Substitutions in a minibinder against a polymer-forming cytoskeletal protein

The surface covered by the binder consisted of exposed β-strand edges and adjoining loops on a polymer-forming cytoskeletal protein from Desulfovibrionaceae. Two strands of the 94-residue minibinder paired with these edges through backbone hydrogen bonds. All structures and effects described here came from computation, not from experiment.

Target sequence: MAGKDMINAFLGAGAVFEGQLRFKGMVRIDCSFTGVIHSEGTLILGEKARVEGEIVVEQLVSNGTVIGNVTARNKATLQKNSKLVGNLATPYLDVEEGALLEGQVTMKRDGGVTANVPAPTSFDAASLPDVADQDDDAEAPKKKGWFKR

Starting binder sequence: SRFRYRFRLRVDPDDPNKIYFFIVDEDGFEPFSFLFLDRRNPRREEEGEFVYRGVTFRYRRYFYRDEDGRRMMKLELFLKGESRPLLSFDFDLN

Backbone model:
Amino acid sequence: MAGKDMINAFLGAGAVFEGQLRFKGMVRIDCSFTGVIHSEGTLILGEKARVEGEIVVEQLVSNGTVIGNVTARNKATLQKNSKLVGNLATPYLDVEEGALLEGQVTMKRDGGVTANVPAPTSFDAASLPDVADQDDDAEAPKKKGWFKR
Amino acid sequence: SRFRYRFRLRVDPDDPNKIYFFIVDEDGFEPFSFLFLDRRNPRREEEGEFVYRGVTFRYRRYFYRDEDGRRMMKLELFLKGESRPLLSFDFDLN
């Protein structure tokens, strides 16, 4: 029973793969892969992983290097050793300090999925930023605080 | 023991034009957040400060066009007094 929710495949360190990978469920990669990865599941990249090409998955959890384009339809998590060079599309992005992202981020919910839901109750009073009501002169643009006065 | 910040950006599940920014603690709670972007009412530039657990952060948000003329926005997040950002993201506003 628990085995059906576990990692479906593991591409281990020291291997080099080229081509196309399609899967359901969960796959972990700790090696070099060049090509296209498509899934409705979860891709996990270990610290030694290097993927060049295109990734289209439901969830990405990366601690490795990706060069190219990533679509994580539900969530992308960039862990502390991750490096992404290229473009990332996801509605939900977690980033640990140390992760590097060089490129462009597009944040849309499923490419325009129309969800007519109630307006959110904007409750950030418990986490209200101290600078929410500041004047512009506290962190004025460099020219304002620098040259004007 | 070294503290490592975790950040979250999330499209509002109730409004696809809104993106919220969060700091996420080690237990997964979101003790700090603010509305990062509303595509229907973008501001030209925004700079500000906030305090989280005794540490002052500065952030900057500004708009530009890339070489293809695409509308872009950059977010930079800094520790107070540091010139190197903790986070620097370029967003495609399409």
């Amino acid at each position: 029973m628990a085995g059906k929710d576990m990692i479906n495949a593991f591409l281990g360190a020291g291997a080099v793969f080229e081509g196309q990978l399609r899967f359901k469920g969960m796959v972990r990669i700790d090696c070099s892969f060049t090509g296209v990865i498509h899934s409705e599941g979860t891709l996990i990249l270990g610290e030694k992983a290097r993927v060049e090409g295109e990734i289209v998955v439901e969830q990405l959890v990366s601690n490795g290097t990706v060069i190219g384009n990533v679509t994580a339809r539900n969530k992308a998590t960039l862990q502390k050793n991750s490096k992404l060079v290229g473009n990332l599309a996801t509605p939900y992005l977690d980033v640990e300090e140390g992760a590097l992202l060089e490129g462009q981020v597009t944040m849309k919910r499923d490419g325009g999925v129309t969800a007519n839901v109630p307006a959110p109750t904007s409750f950030d009073a418990a986490s209200l930023p101290d600078v929410a009501d500041q004047d512009d002169d506290a962190e004025a643009p460099k020219k304002k605080g620098w040259f004007k006065r | 023991s070294r503290f490592r910040y975790r950040f979250r950006l999330r499209v509002d599940p109730d409004d696809p034009n809104k993106i919220y920014f969060f700091i996420v603690d080690e237990d997964g709670f979101e003790p700090f957040s603010f509305l990062f972007l509303d595509r229907r009412n973008p501001r030209r530039e925004e700079e500000g400060e906030f305090v989280y657990r005794g540490v002052t952060f500065r952030y900057r948000r500004y708009f530009y066009r890339d070489e293809d003329g695409r509308r872009m926005m950059k977010l930079e997040l800094f520790l107070k007094g540091e010139s190197r950002p903790l986070l620097s993201f370029d967003f495609d506003l399409n």

Each mutant was made from, and compared with, the best design so far, called the parent. Residues belong to the binder unless marked as the target's.

The mutant carrying p.Leu9Phe and p.Gly48Arg came out ahead in the prediction. Leu9, in the first strand, had paired with the backbone of target Leu93 and rested against target Met107. Phe9 kept both contacts and also packed against target Leu93, suggesting that the larger ring filled this hydrophobic patch better. Arg48 only grazed target Asp130, although its contribution could not be separated. Both substitutions were carried forward.

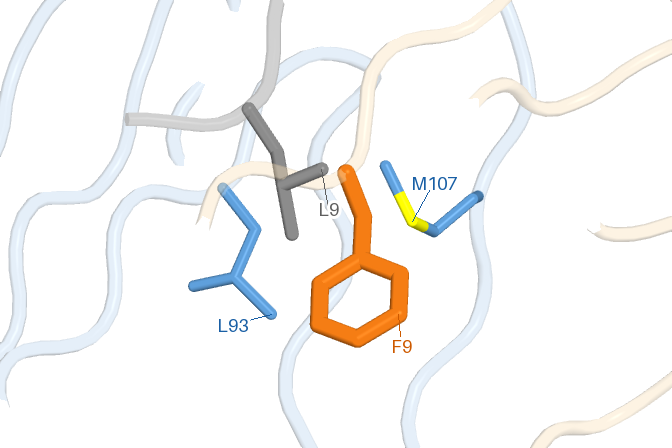
The p.Leu9Phe site, with the old side chain in gray, the new one in orange, and target Leu93 and Met107 in blue. Here and below, any dashes link polar atoms that lie close in one sampled model; some don't hold up in repeat predictions, and the text doesn't count them.

With p.Arg8Lys, p.Phe9Leu, p.Val11Ile and p.Phe32Leu, predicted affinity was much lower. Lys8 lacked the arginine's hydrogen bond to target Tyr92 and salt bridge to target Asp94, while Leu9 gave up the packing against target Leu93. Ile11 kept the valine's contacts, and Leu32 reached target Ala140. The losses probably outweighed the gains, which included a salt bridge from Arg6 to target Asp94.

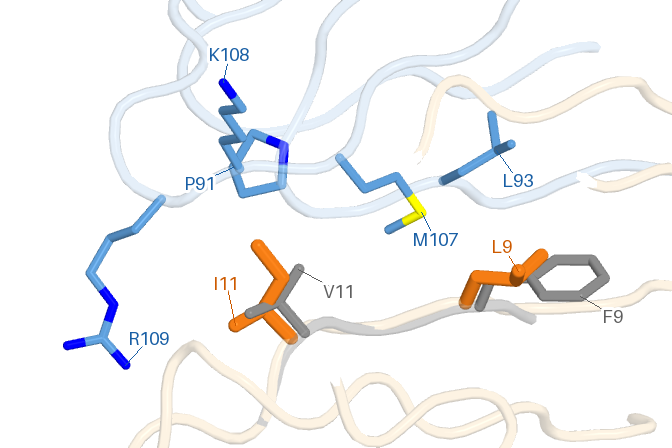
The p.Val11Ile and p.Phe9Leu sites with target Pro91, Leu93 and Met107.

Combining p.Val11Ala, p.Asp14Pro, p.Arg53Gly and p.Met72Glu was predicted to be very harmful. No reliable pose emerged, so the new contacts were unknown. In the parent, Val11 had lain against target Pro91 and Met107, and Met72 against target Gln104. Shortening one and charging the other may have weakened this packing.

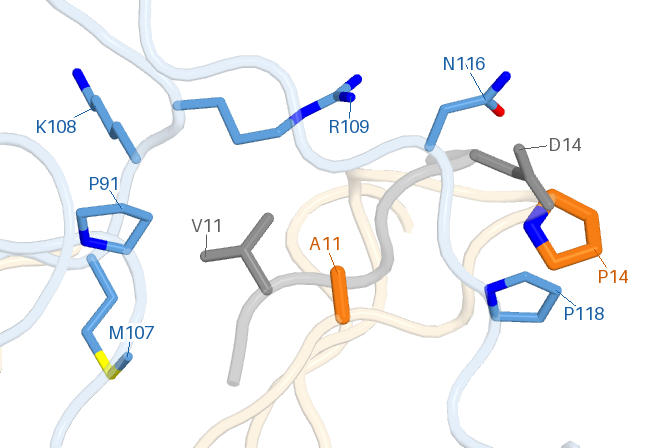
The p.Val11Ala and p.Asp14Pro sites, laid onto the parent's pose, with target Pro91, Met107 and Arg109.

The pair p.Ile19Pro and p.Leu35His was predicted to impair binding severely. Ile19, in the second strand, had touched target Met107, whereas proline made no lasting contact. His35 lost a marginal contact with target Phe123. Because proline lacks a backbone amide hydrogen, it may also have disturbed the binder's own sheet.

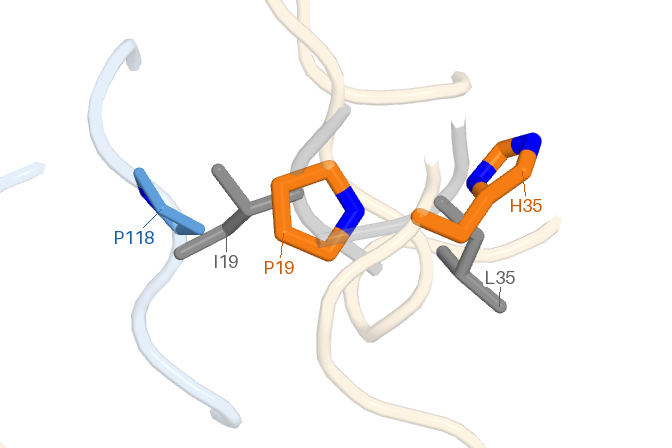
The p.Leu35His and p.Ile19Pro sites with target Pro118.

A mutant with p.Arg8Phe and p.Phe9Gly was expected to be a weaker binder. Phe8 still lay against target Tyr92 and Asp94 but could not make the arginine's polar bonds. Gly9 preserved the backbone pairing, with no side chain to cover target Leu93 and Met107. Either loss could have explained the decline.

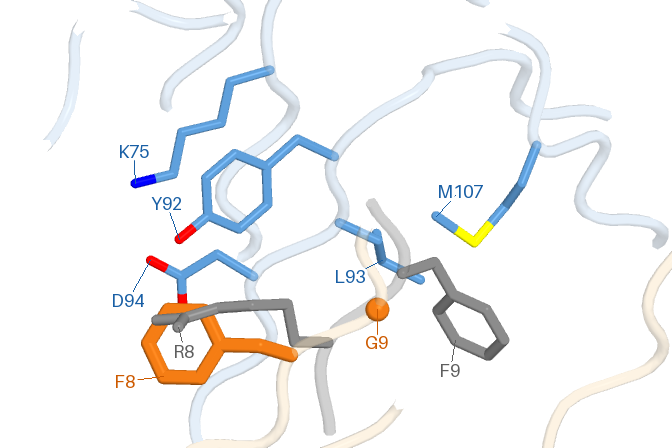
The p.Arg8Phe and p.Phe9Gly sites with target Tyr92, Leu93, Asp94 and Met107.

For p.Arg10Tyr, p.Ser33Glu, p.Glu47Ser and p.Met72Ile together, predicted affinity was higher. Tyr10 and Ile72 kept their predecessors' partners, target Tyr92 and Gln104 respectively. Glu33 lost a hydrogen bond to the backbone of target Thr121, and position 47 made no lasting contact in either form. As the binder shifted, Arg6 gained a salt bridge to target Asp94, the Asp12 backbone bonded to target Arg109, and Phe89 met target Leu93. Tyrosine and isoleucine both suit β-strands and may have encouraged this fit, but neither was tested alone. All four substitutions entered the new parent.

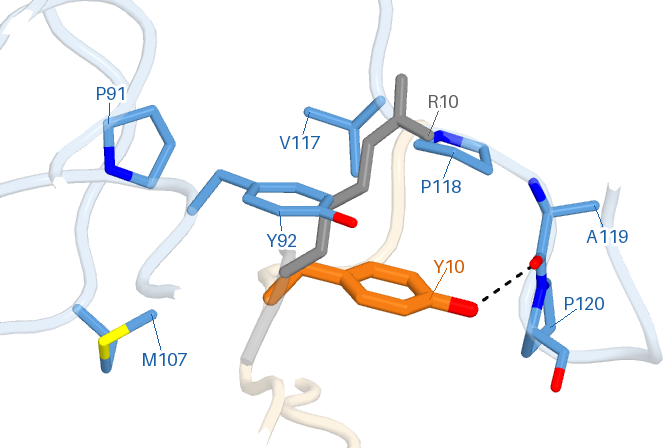
The p.Arg10Tyr site with target Pro91, Tyr92 and Met107.

The combination of p.Tyr5Leu, p.Phe7Ala, p.Val24Leu and p.Asp90Pro came out far behind in the prediction. Backbone bonds to the target survived at positions 5, 7 and 90, and position 24 remained outside the interface. Ala7, however, lost the ring's contact with target Glu97. Pro90, in the seventh strand, touched target Leu101 and Gly103, while neighboring Phe89 lost target Leu93 and Leu101, possibly because proline distorted the strand.

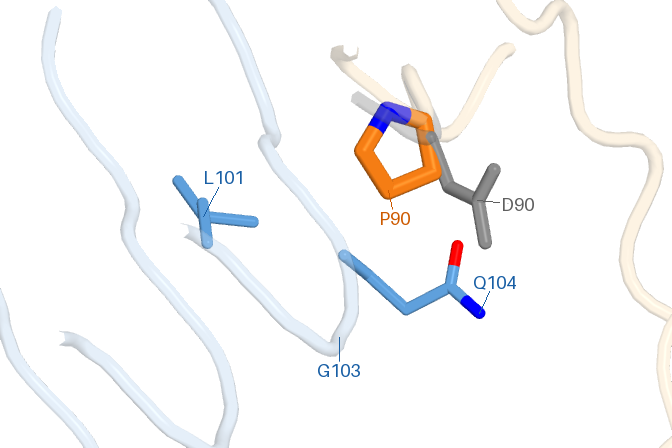
The p.Asp90Pro site with target Leu101, Gly103 and Gln104.

Introducing p.Val11Ile and p.Asp92Asn lowered predicted affinity sharply. Ile11 added target Lys108 and Arg109 to the valine's contacts, and Asn92 added a hydrogen bond to target Gln104. Yet the binder moved, and Arg6 lost its salt bridge to target Asp94. The contacts only partly explained so large an effect from two conservative changes.

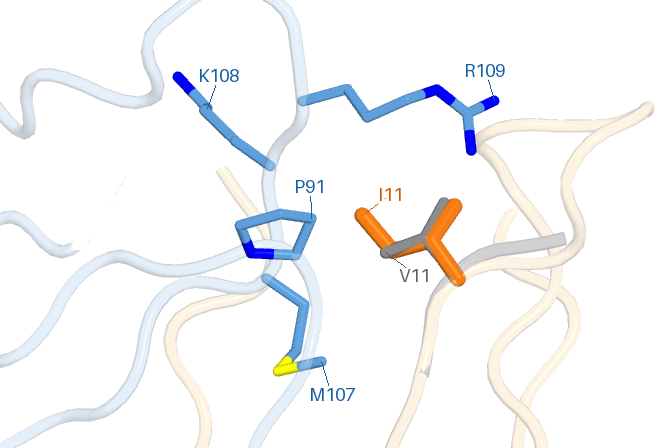
The p.Val11Ile site with target Pro91, Met107, Lys108 and Arg109.

The mutant bearing p.Tyr5Gln, p.Phe7His, p.Phe9Trp and p.Asp92Asn was expected to be a far weaker binder. It could not be placed on the target with confidence. All four positions had made backbone bonds to the target in the parent. Tryptophan may have been too bulky beside target Leu93, but the other changes were also plausible causes.

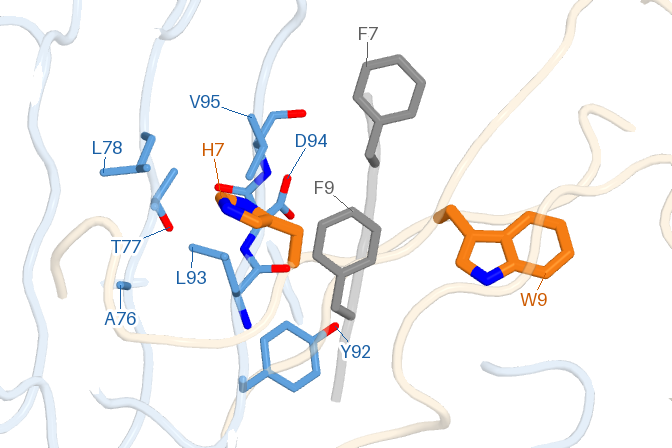
The p.Phe9Trp and p.Phe7His sites, laid onto the parent's pose, with target Leu78, Leu93 and Val95.

Together, p.Arg8Phe, p.Pro31Thr, p.Ile72Asp and p.Leu87Ile were predicted to be highly harmful. The pose was again uncertain. Pro31 and Leu87 had made no lasting target contact in the parent. The likelier causes were therefore the removal of Arg8, which had bonded to target Tyr92 and Asp94, and the charge introduced where Ile72 had met target Gln104.

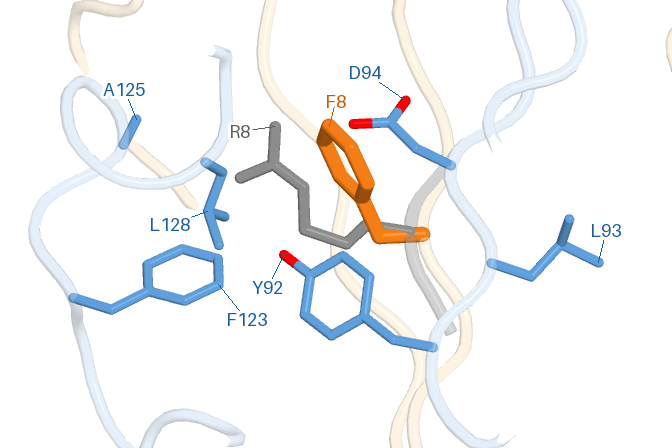
The p.Arg8Phe site, laid onto the parent's pose, with target Tyr92, Leu93 and Asp94.

The substitutions p.Arg6Val and p.Pro13Val were predicted to impair binding greatly. Arg6 had formed a salt bridge with target Asp94 and lain along target Glu96, whereas Val6 merely touched the aspartate. Position 13 brushed target Arg109 both before and after. This pointed to the loss of a positive charge beside two acidic residues, although replacing the loop proline may also have mattered.

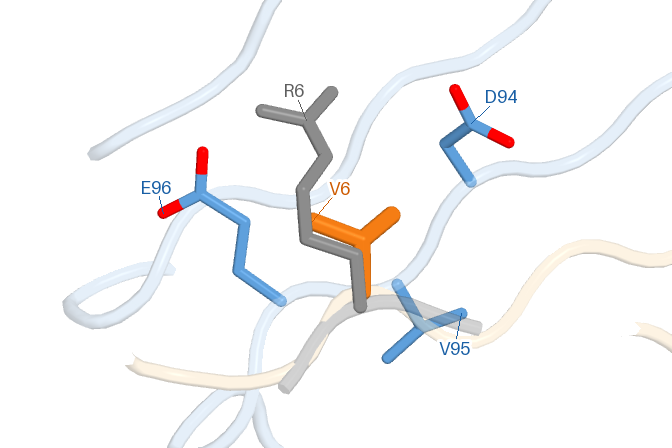
The p.Arg6Val site with target Asp94, Val95 and Glu96.

With p.Val11Glu and p.Arg39Glu, the mutant fell far behind in the prediction. Glu11 gained a salt bridge and a hydrogen bond to target Arg109 but stopped packing against target Pro91. Glu39 lost the arginine's bond to the backbone of target Met107, and the Arg6 salt bridge and Asp12 hydrogen bond also disappeared. The new charge pair apparently did not repay these losses.

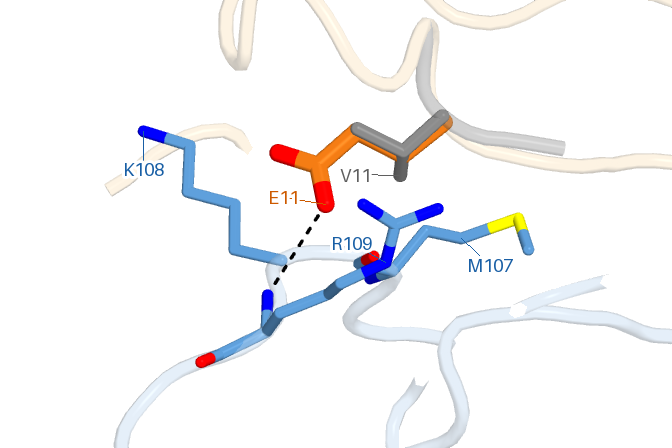
The p.Val11Glu site with target Met107, Lys108 and Arg109.

For p.Val11Leu, p.Phe22Glu, p.Phe89Leu and p.Phe91Val, predicted affinity was lower. Leu11 extended to target Lys108 and Arg109, and position 22 stayed off the interface. Leu89 no longer reached target Val95, while Val91 lost target Met107 and scarcely met target Val105. The smaller side chains probably covered this hydrophobic surface less completely than the two rings had.

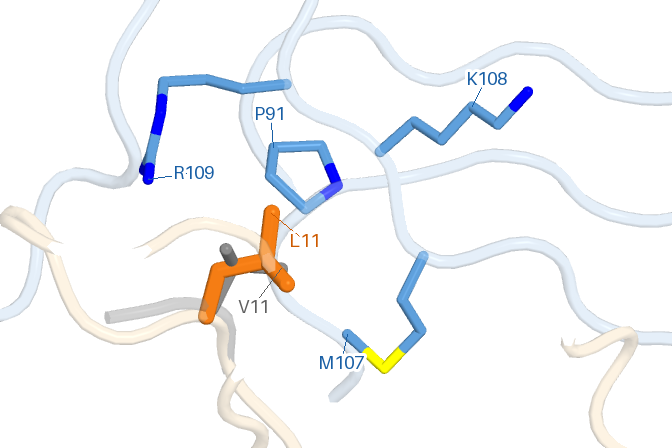
The p.Val11Leu site with target Pro91, Met107, Lys108 and Arg109.

The set p.Phe3Lys, p.Phe7Met, p.Pro13Trp and p.Asp15Gln was predicted to be strongly harmful. In the parent, Phe7 had rested on target Glu97, and the three loop residues had only skimmed target Glu97 or Arg109. Without a dependable pose for the mutant, the cause remained unresolved.

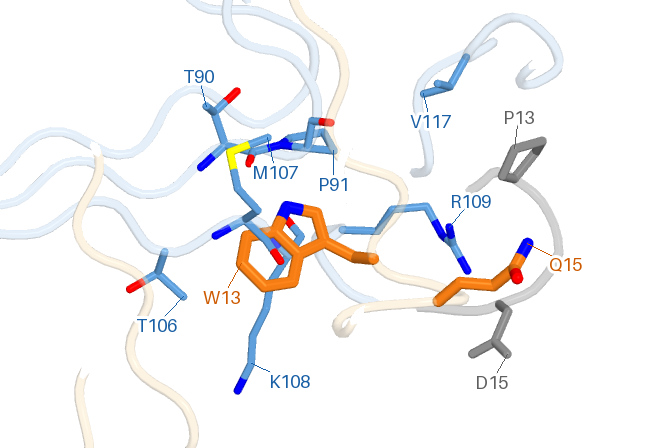
The p.Pro13Trp and p.Asp15Gln sites, laid onto the parent's pose, with target Pro91, Lys108 and Arg109.

A mutant combining p.Arg6Tyr, p.Phe7Tyr, p.Phe22Met and p.Leu87Ser was expected to bind more weakly. It adopted a different pose, in which Tyr6 lay against target Asp94 and Glu96 without a salt bridge, and Tyr7 packed against target Val95 in place of target Glu97. Positions 22 and 87 made no lasting contact. The missing charge at position 6 was again a plausible cause.

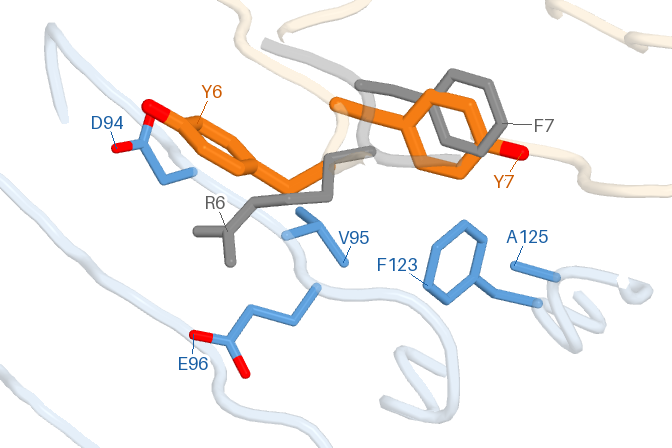
The p.Phe7Tyr and p.Arg6Tyr sites with target Asp94, Val95 and Glu96.

The best design overall thus carried p.Leu9Phe, p.Arg10Tyr, p.Ser33Glu, p.Glu47Ser, p.Gly48Arg and p.Met72Ile. Its predicted affinity was much higher than that of the starting binder, and its interface was modelled with confidence.

Final binder sequence: SRFRYRFRFYVDPDDPNKIYFFIVDEDGFEPFEFLFLDRRNPRREESREFVYRGVTFRYRRYFYRDEDGRRIMKLELFLKGESRPLLSFDFDLN

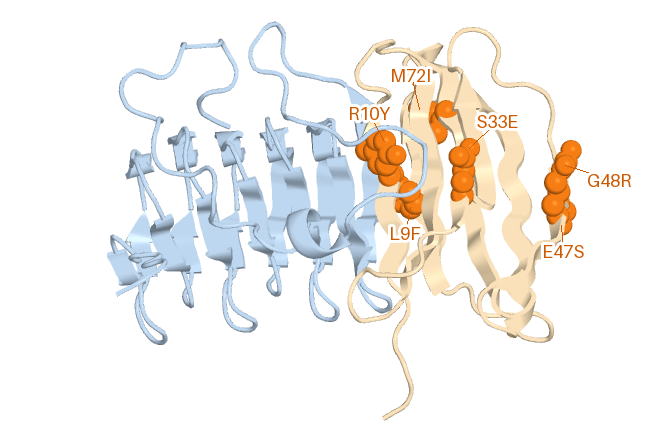
The whole final complex, with the target in pale blue, the binder in pale orange and the substituted side chains as orange spheres.

The predictions favored a binder that paired with both target edges: positions 5, 7, 9 and 11 with the backbone of target Glu97, Val95, Leu93 and Pro91, and positions 90 and 92 with that of target Val105. The hydrophobic surface formed by target Leu93, Val95, Leu101, Val105 and Met107 was best served by phenylalanines at 9, 89 and 91, with a compact valine at 11 and isoleucine at 19. Arginines at 6 and 8 suited acidic target Asp94, supported by aromatic rings at 7 and 10, arginine at 39 and a nonpolar side chain at 72.

Because every mutant carried several substitutions, these preferences remained inferences. Within that limit, the predictions favored keeping the interface arginines and phenylalanines, leaving Val11 unchanged even where a replacement added contacts, and avoiding both proline in the contacting strands and acidic residues at 11, 39 or 72.